Researcher: The target is a CobQ/CobB/MinD/ParA nucleotide binding domain-containing protein from Halobacillus.

Target sequence: MFKAGDKNAKNLSKAVLDERYVSTEQIRMIQLRVQHFMGKDTVNIMVTSADDKVKKSLLAVKLSMAMAEQGKKVLLVDMDTGKPSIHRWFGESNRSGWAEAVYGGKKAGGLIQDTFQPGLYTLMAGNGRYGLQDVLLLEEVKRTAAECRKNFDLVIYHAPSYRSSADAQLVVHECDGVIITAKTGKTKTADLLLTRKEIEKAGNQVFGVILQTGG

Starting nanobody, numbered sequentially along the chain: EVQLVESGGGLVQPGGSLRLSCAASGFDFEYYLMSWVRQAPGKGLEWVADITRHKGKKYYVDSVKGRFTISRDNAKKSLYLQMNSLRAEDTAVYYCAREDPEEEDDDEFVHRGQGTLVTVSS

In silico complex, binder last:
Amino acid sequence: MFKAGDKNAKNLSKAVLDERYVSTEQIRMIQLRVQHFMGKDTVNIMVTSADDKVKKSLLAVKLSMAMAEQGKKVLLVDMDTGKPSIHRWFGESNRSGWAEAVYGGKKAGGLIQDTFQPGLYTLMAGNGRYGLQDVLLLEEVKRTAAECRKNFDLVIYHAPSYRSSADAQLVVHECDGVIITAKTGKTKTADLLLTRKEIEKAGNQVFGVILQTGG
Amino acid sequence: EVQLVESGGGLVQPGGSLRLSCAASGFDFEYYLMSWVRQAPGKGLEWVADITRHKGKKYYVDSVKGRFTISRDNAKKSLYLQMNSLRAEDTAVYYCAREDPEEEDDDEFVHRGQGTLVTVSS
Repeated sequence: MFKAGDKNAKNLSKAVLDERYVSTEQIRMIQLRVQHFMGKDTVNIMVTSADDKVKKSLLAVKLSMAMAEQGKKVLLVDMDTGKPSIHRWFGESNRSGWAEAVYGGKKAGGLIQDTFQPGLYTLMAGNGRYGLQDVLLLEEVKRTAAECRKNFDLVIYHAPSYRSSADAQLVVHECDGVIITAKTGKTKTADLLLTRKEIEKAGNQVFGVILQTGG
Repeated sequence: EVQLVESGGGLVQPGGSLRLSCAASGFDFEYYLMSWVRQAPGKGLEWVADITRHKGKKYYVDSVKGRFTISRDNAKKSLYLQMNSLRAEDTAVYYCAREDPEEEDDDEFVHRGQGTLVTVSS
């Protein structure tokens, strides 16, 4: 007998225990890889996907929660201004964030908010509207990333799908590693392989591929 | 299942006050950002106010700042909107709302009740 996932388990307290999306063991294995990479300098990790239909926000949330519970000072950044999601998991406002820092020229430090989880902070996606004909963003991304890494052990970027996002392809240069999410039966193998190749061509490394089941 | 039931609407004169209530059930109310949204006759939904999970931070659309106060009682699983200095443009059906996290399934991102009508008229 197959039962659909419990839609009422969407709140963060219950979703953390929900093995359908990302298992506890998958999170633990990622934690070990990230911790092995950690040292004196802030580690910067991107969580992205090979296609637009794969949700990656719960992975980003679970990893950031797990690292903060281990006593690390963690910043979770929602870069997905097109489909903001991180604020919903935390029950927090999406009135300002990445959009205001990168596109609106505001300082990221004033936009970072604490959460109910000690040691875990967020820069939400924001909801400002900015024109697509605006300008080279490389320097604004570099400035915002530099501000985000201050005073943190770990920065996790929740990014839109890699191949469809200019912001993801810019931010990857500020990261030490990338985690790619994929979904059984939905993510084409060719898209996953191409995404991995493009990240490696950009000079970054793939820490892992997380295959989501259920949902 | 998730239920949100609004009450407290009615007819009020300009400058008057009303307090809206929302009774929540079927979910862990205290873990969510809760919102009031409204729909004026012939218009789309308009966001009015939020109250966050962490520290109960409050946010308002500019047109209601200083006049409306959102609050919550997690023990009673209830959300409130105190509306003072009401104006004719505040006339709308008011809904209590909860946004869901991103899902890969159907796009059911917002739960709301059936609403309560507020009419501001002389």

Modeller: All structures and binding effects here are computed, not measured.

Researcher: The first mutant is D28→T/H54→Y. Binder D28 in CDR1 has no steady contact, while H54 in CDR2 lies against target D114, T115 and F116 and hydrogen-bonds to target E92, D114 and T115. Should it bind worse than the starting design?

Modeller: No, it is predicted to bind better and becomes the running best. T28 remains unengaged. Y54 keeps the packing without the hydrogen bonds, and a shifted pose gives binder K57 a salt bridge to target E92. The larger ring may cover this patch better, though neither replacement is tested alone.

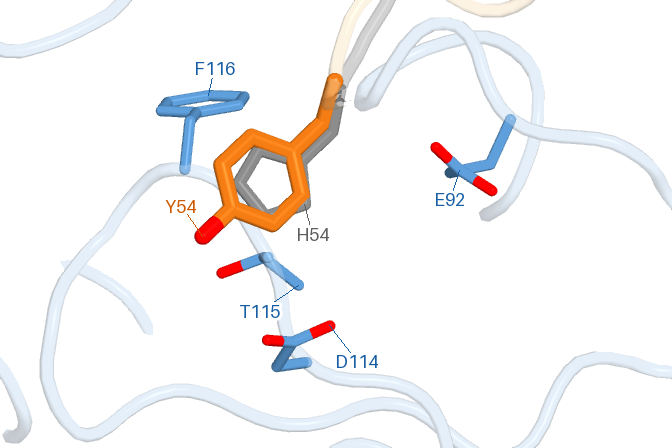
H54→Y beside target E92, D114, T115 and F116, with the old side chain gray, the new one orange and target residues blue. In every panel, a dashed line is a polar contact in that particular model; the discussion ignores those that don't recur across predictions.

Researcher: In CDR2, R53 rests against target K14, G91 and F116, sharing a backbone hydrogen bond with G91. Binder K55 salt-bridges target D114. Does binding rise after R53→I/K55→W?

Modeller: No, predicted binding falls sharply, and no reliable pose emerges. Exchanging two positive charges for hydrophobic bulk probably suits this acidic patch poorly.

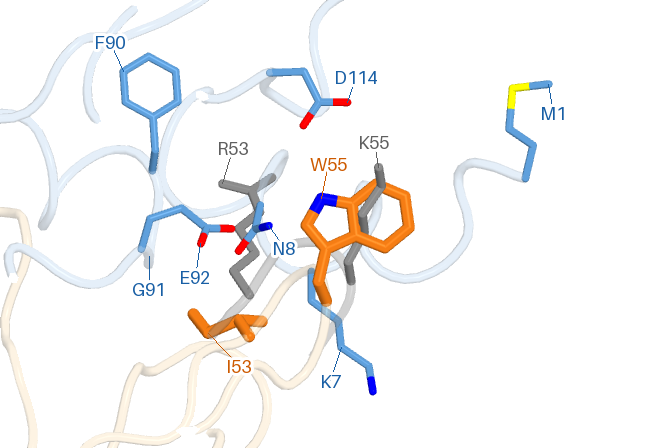
R53→I/K55→W with target G91, E92 and D114.

Researcher: Binder Y31 in CDR1 touches target K14, as R53 does. Could Y31→D/R53→W weaken the interaction?

Modeller: Yes, it is expected to weaken it greatly. The placement is too uncertain for contacts to explain why, though rigid tryptophan may not fit where flexible arginine does.

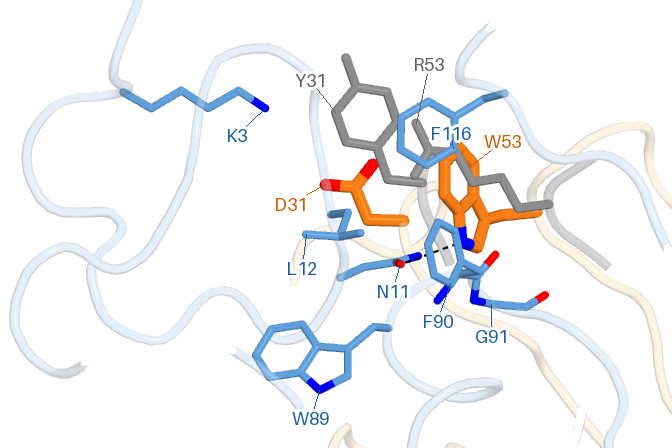
Y31→D/R53→W with target N11, G91 and F116.

Researcher: R53→S/K58→T shortens the same arginine and changes a CDR2 lysine with no steady contact. Tighter or looser binding?

Modeller: Looser, by prediction. S53 holds target G91 but no longer reaches K14 or F116. The pose moves, costing binder K57 its salt bridge to target E92 and binder E99 its packing against target R88. Arginine's reach may matter beyond the backbone bond.

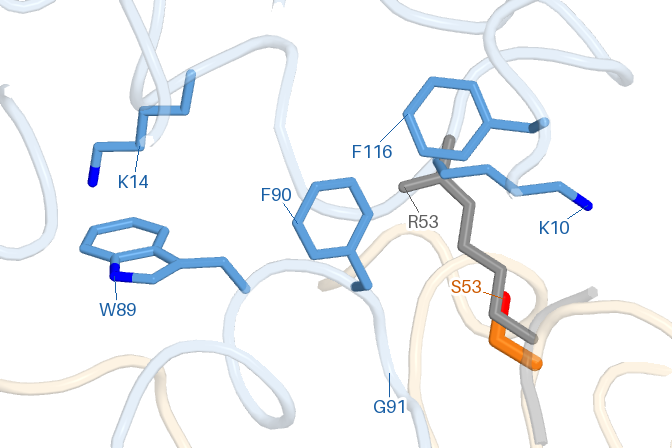
R53→S with target K14, G91 and F116.

Researcher: Binder R53 and Y54 both touch target F116, and Y54 also covers target D114 and T115. Should R53→D/Y54→Q bind worse than the running best?

Modeller: Yes, far worse in the prediction, with no dependable pose. Losing the ring while adding negative charge near target E92 is a plausible cause.

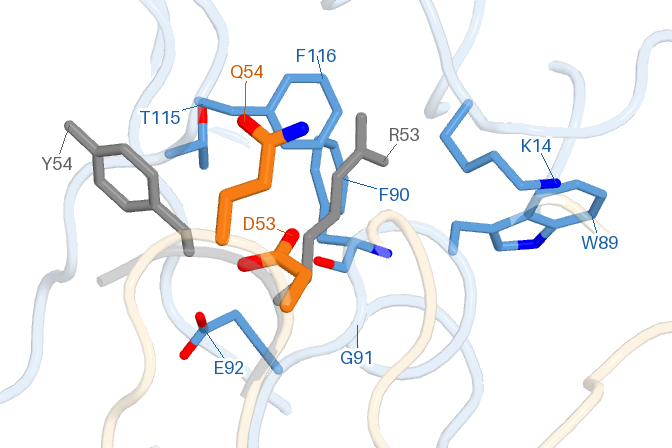
R53→D/Y54→Q laid onto the earlier design's pose, with target G91, E92 and F116.

Researcher: In CDR3, E99 packs and forms a salt bridge with target R88, while P101 touches target R88 and W89. Does binding rise after E99→Q/P101→L?

Modeller: Yes, predicted binding rises greatly, and both replacements join the running best. In a shifted pose, Q99 stays against target R88 and hydrogen-bonds to the target's E92 backbone. L101 rests on target W89, and binder E108 gains a hydrogen bond to target H87. Glutamine can donate a hydrogen bond that glutamate cannot, and leucine may suit tryptophan's broad face, but their contributions cannot be separated.

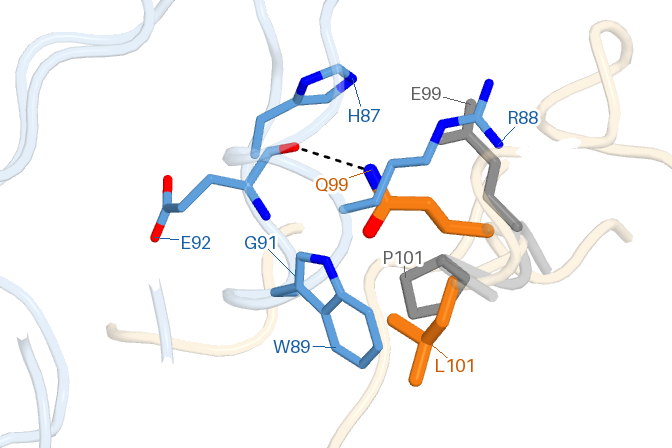
E99→Q/P101→L with target R88, W89 and E92.

Researcher: Binder Y32 in CDR1 has no steady partner, and E108 in CDR3 contacts target H87 and R88. Could Y32→F/E108→D weaken the interaction?

Modeller: Unlikely; predicted binding is similar, so the running best stands. F32 stays unengaged. As the pose shifts, D108 trades the hydrogen bond to target H87 for a salt bridge to target R88, perhaps an even exchange.

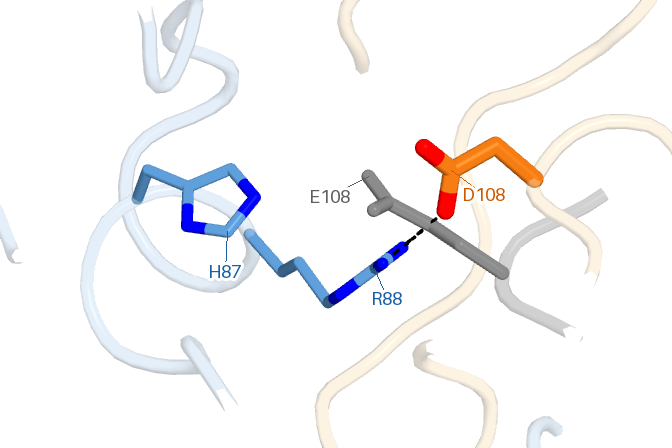
E108→D with target H87 and R88.

Researcher: Binder K57 in CDR2 salt-bridges target E92 and hydrogen-bonds to target Q113, while F109 in CDR3 makes no lasting contact. Tighter or looser after K57→R/F109→Y?

Modeller: Neither, as modelled, and the mutant is not kept. In an adjusted pose, R57 pairs with target E92 and D114 and lies against Q113, while Y109 grazes target R95. Either positive side chain seems adequate at 57, and the added contacts bring no clear gain.

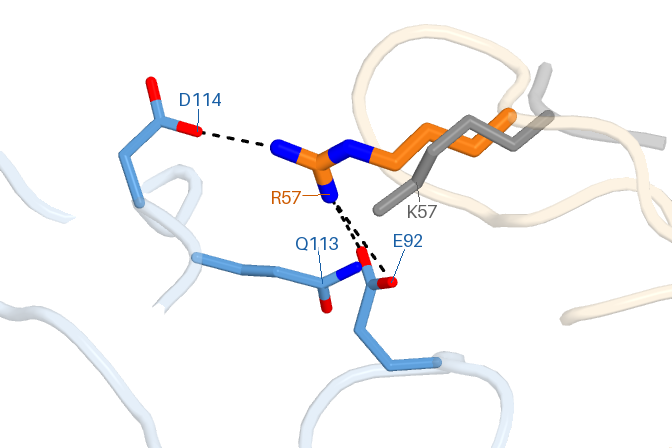
K57→R with target E92, Q113 and D114.

Researcher: Binder R53 now touches target G91 and F116, and K57 holds target E92 and Q113. Should R53→S/K57→R bind worse than the running best?

Modeller: Yes, it is predicted to bind worse. R57 again bridges both acids, but S53 keeps only its backbone bond, and the shifted binder's L101 leaves target W89. Serine is the likelier culprit, since both mutants carrying it decline and R57 is tolerated elsewhere.

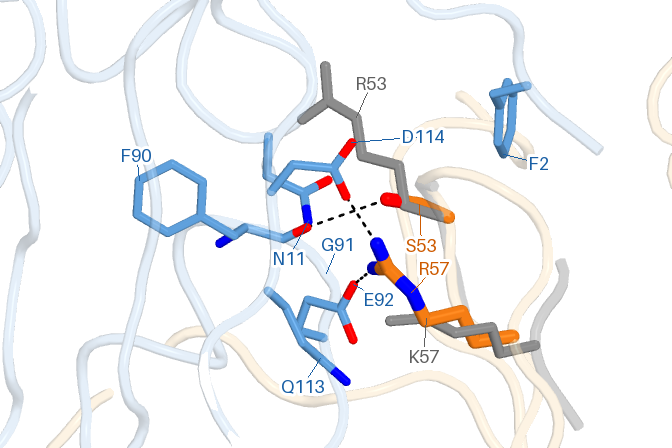
R53→S/K57→R with target G91, E92, Q113 and D114.

Researcher: Near K57 and its salt bridge, binder Y59 lies against target S93 and R95. Does binding rise after K57→Y/Y59→Q?

Modeller: No, computed binding falls steeply. The pose changes and neither new residue keeps a steady contact. New salt bridges elsewhere apparently cannot make up for the lost charge and aromatic packing in CDR2.

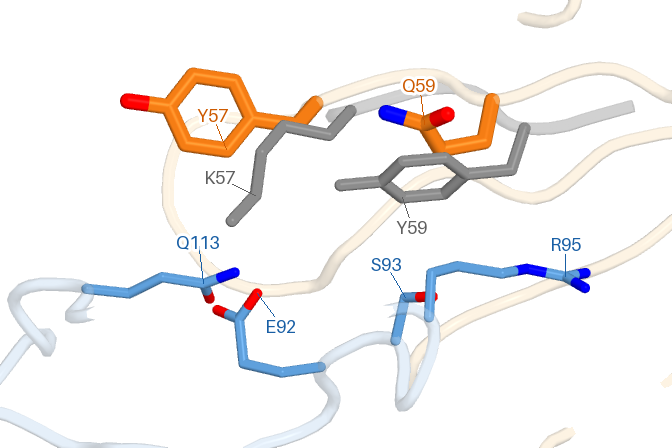
K57→Y/Y59→Q with target E92, S93, R95 and Q113.

Researcher: In CDR3, E103 touches target K55 and hydrogen-bonds to target S57, while E108 engages target H87 and R88. Could E103→G/E108→D weaken the interaction?

Modeller: Unlikely; it is expected to stay similar, leaving the running best unchanged. G103 only brushes target R88, which forms a salt bridge with binder D108 and a backbone hydrogen bond with binder D100. The contacts of E103 appear dispensable or readily offset.

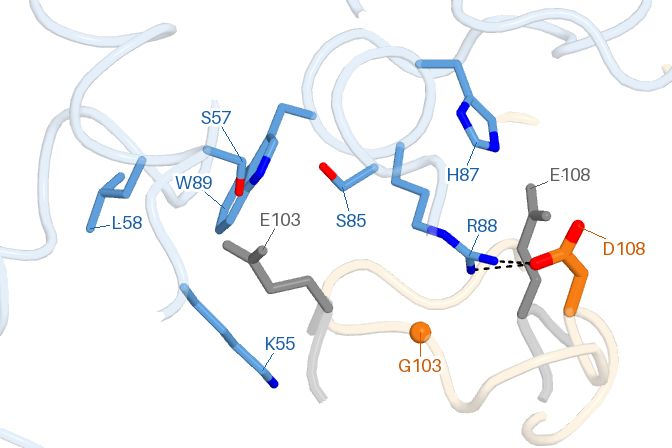
E103→G/E108→D with target K55, S57, H87 and R88.

Researcher: Binder Y54 covers target D114 through F116, and binder K55 pairs with that aspartate. Tighter or looser after Y54→H/K55→I?

Modeller: Much looser, by prediction. Both positions disengage, and binder T52 and R53 lose their holds on target E92 and G91. Histidine makes contacts at 54 in the starting design, so losing the lysine may be what unsettles the loop.

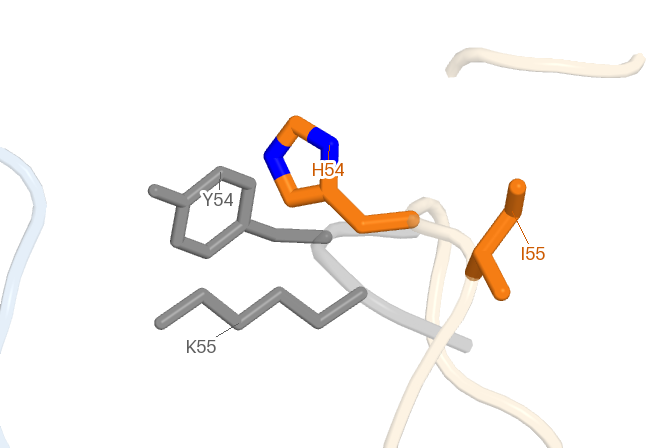
Y54→H/K55→I, with the old binder laid onto the new pose.

Researcher: Binder T52 in CDR2 sits against target E92, while E104 in CDR3 just grazes target K55. Should T52→I/E104→R bind worse than the running best?

Modeller: Yes, predicted binding is far worse, with no trustworthy pose. Isoleucine may crowd target E92, or arginine may be repelled by target K55.

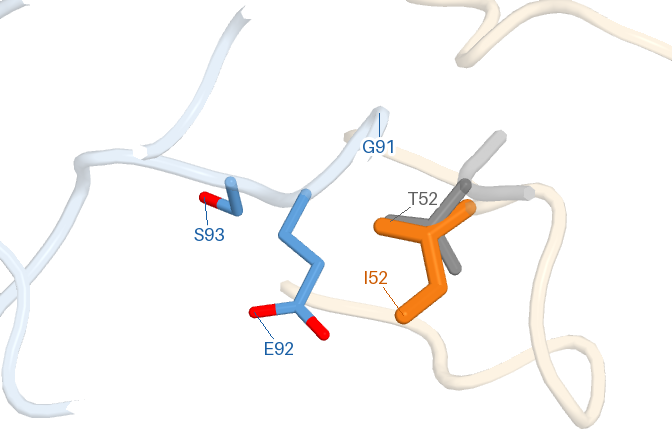
T52→I with target G91, E92 and S93.

Researcher: Binder E103 contacts target K55 and S57, and nearby D105 has a backbone hydrogen bond with target R88. Does binding rise after E103→G/D105→S?

Modeller: No, it stays flat in the prediction, and neither replacement is kept. G103 scarcely reaches target K55, while S105 preserves the backbone bond, which probably depends little on its side chain.

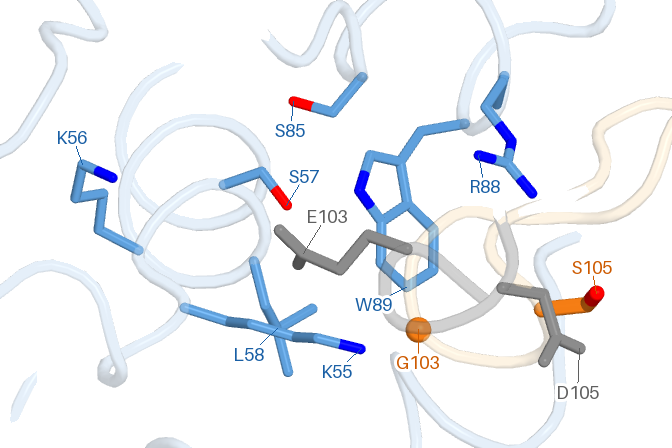
E103→G/D105→S with target K55, S57 and R88.

Researcher: Binder L33 in CDR1 lies along target G91, E92 and S93, sharing E92 with binder T52. Could L33→I/T52→L weaken the interaction?

Modeller: Yes, severe weakening is predicted, and the binder has no reliable placement. This stretch may demand a close fit that altered branching at 33 or extra bulk at 52 disrupts.

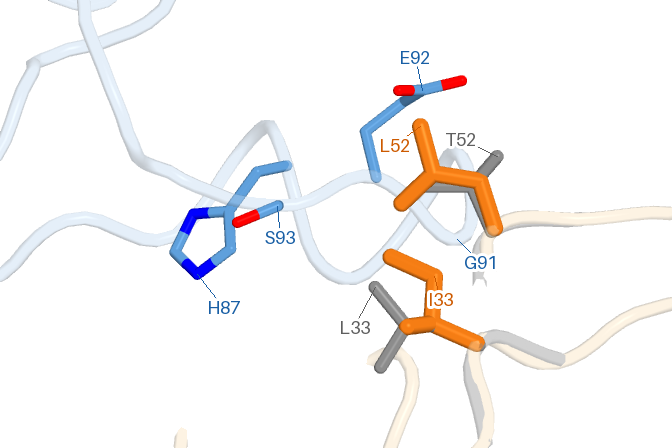
L33→I/T52→L laid onto the earlier design's pose, with target G91, E92 and S93.

Researcher: Binder Y31 now hydrogen-bonds to the backbone of target K7, and Y54 covers target D114 through F116. Tighter or looser after Y31→L/Y54→R?

Modeller: Far looser, as computed. L31 touches target K10. R54 salt-bridges target D114 and keeps T115 but loses F116, while binder T52 and R53 lose their holds on target E92 and G91. A salt bridge seems a poor substitute for the ring, though L31 may contribute.

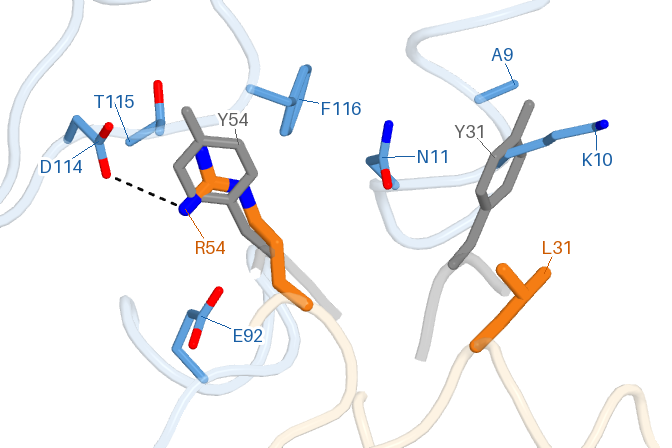
Y31→L/Y54→R with target K10, D114, T115 and F116.

Researcher: T52→V/R53→K changes the threonine against target E92 and the arginine against target G91 and F116. Should it bind worse than the running best?

Modeller: Yes, it is expected to bind far worse. V52 still meets target E92, but K53 loses the backbone bond and only skims target N8, F90 and G91. The pose shifts, and binder Q99 and L101 lose their packing. Keeping size and charge appears insufficient, perhaps because threonine's hydroxyl or arginine's flat guanidinium group helps seat the loop.

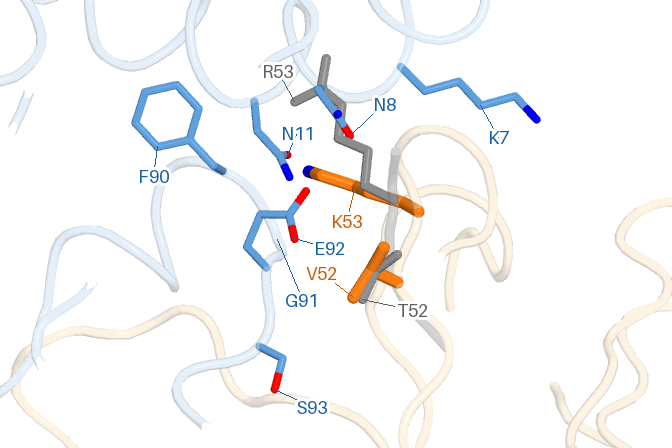
T52→V/R53→K with target N8, F90, G91 and E92.

Researcher: Binder Y31 bonds to target K7, and L33 lines target G91 through S93. Does binding rise after Y31→D/L33→K?

Modeller: No, predicted binding falls. D31 has no steady partner, K33 keeps target G91 and S93 but not E92, and binder E108 loses its bond to target H87. Lysine's long chain may only partly mimic leucine, and the lost tyrosine could also matter.

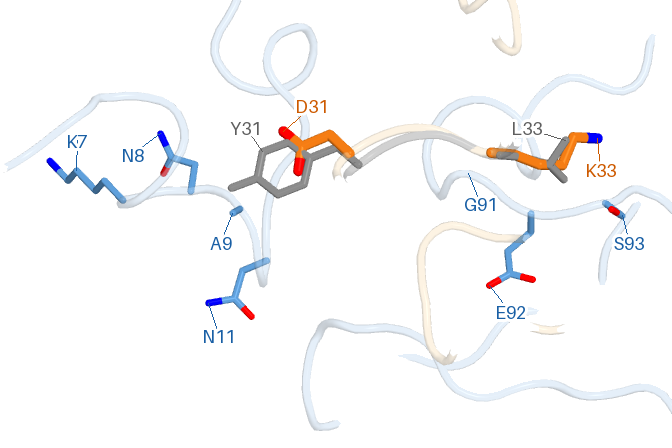
Y31→D/L33→K with target K7, G91, E92 and S93.

Researcher: Which design is best overall?

Modeller: The one carrying D28→T/H54→Y/E99→Q/P101→L. It is predicted to bind far better than the start, with a confidently modelled interface.

Final sequence: EVQLVESGGGLVQPGGSLRLSCAASGFTFEYYLMSWVRQAPGKGLEWVADITRYKGKKYYVDSVKGRFTISRDNAKKSLYLQMNSLRAEDTAVYYCARQDLEEEDDDEFVHRGQGTLVTVSS

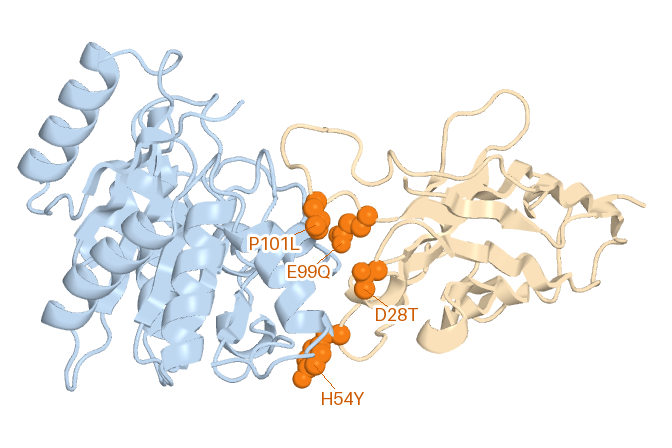
The whole final complex, with the target pale blue, the binder pale orange and side chains that differ from the start as orange spheres.

Researcher: What does this target want from a binder?

Modeller: The predictions favor a CDR2 fitted closely to target G91 through R95 and Q113 through F116. On the binder, that means small, polar T52, long R53 with its backbone bond, aromatic Y54 and Y59, and positive charges at 55 and 57 facing the target's acids, with L33 packing alongside. In CDR3 they favor neutral Q99 together with hydrophobic L101 against target R88 and W89, while binder positions 103, 105 and 108 tolerate the replacements tried.

They argue against replacing R53, putting hydrophobic residues at 52, removing the rings at 54 and 59, or neutralizing 55 and 57. Because the replacements come in pairs, these single-position preferences remain inferences.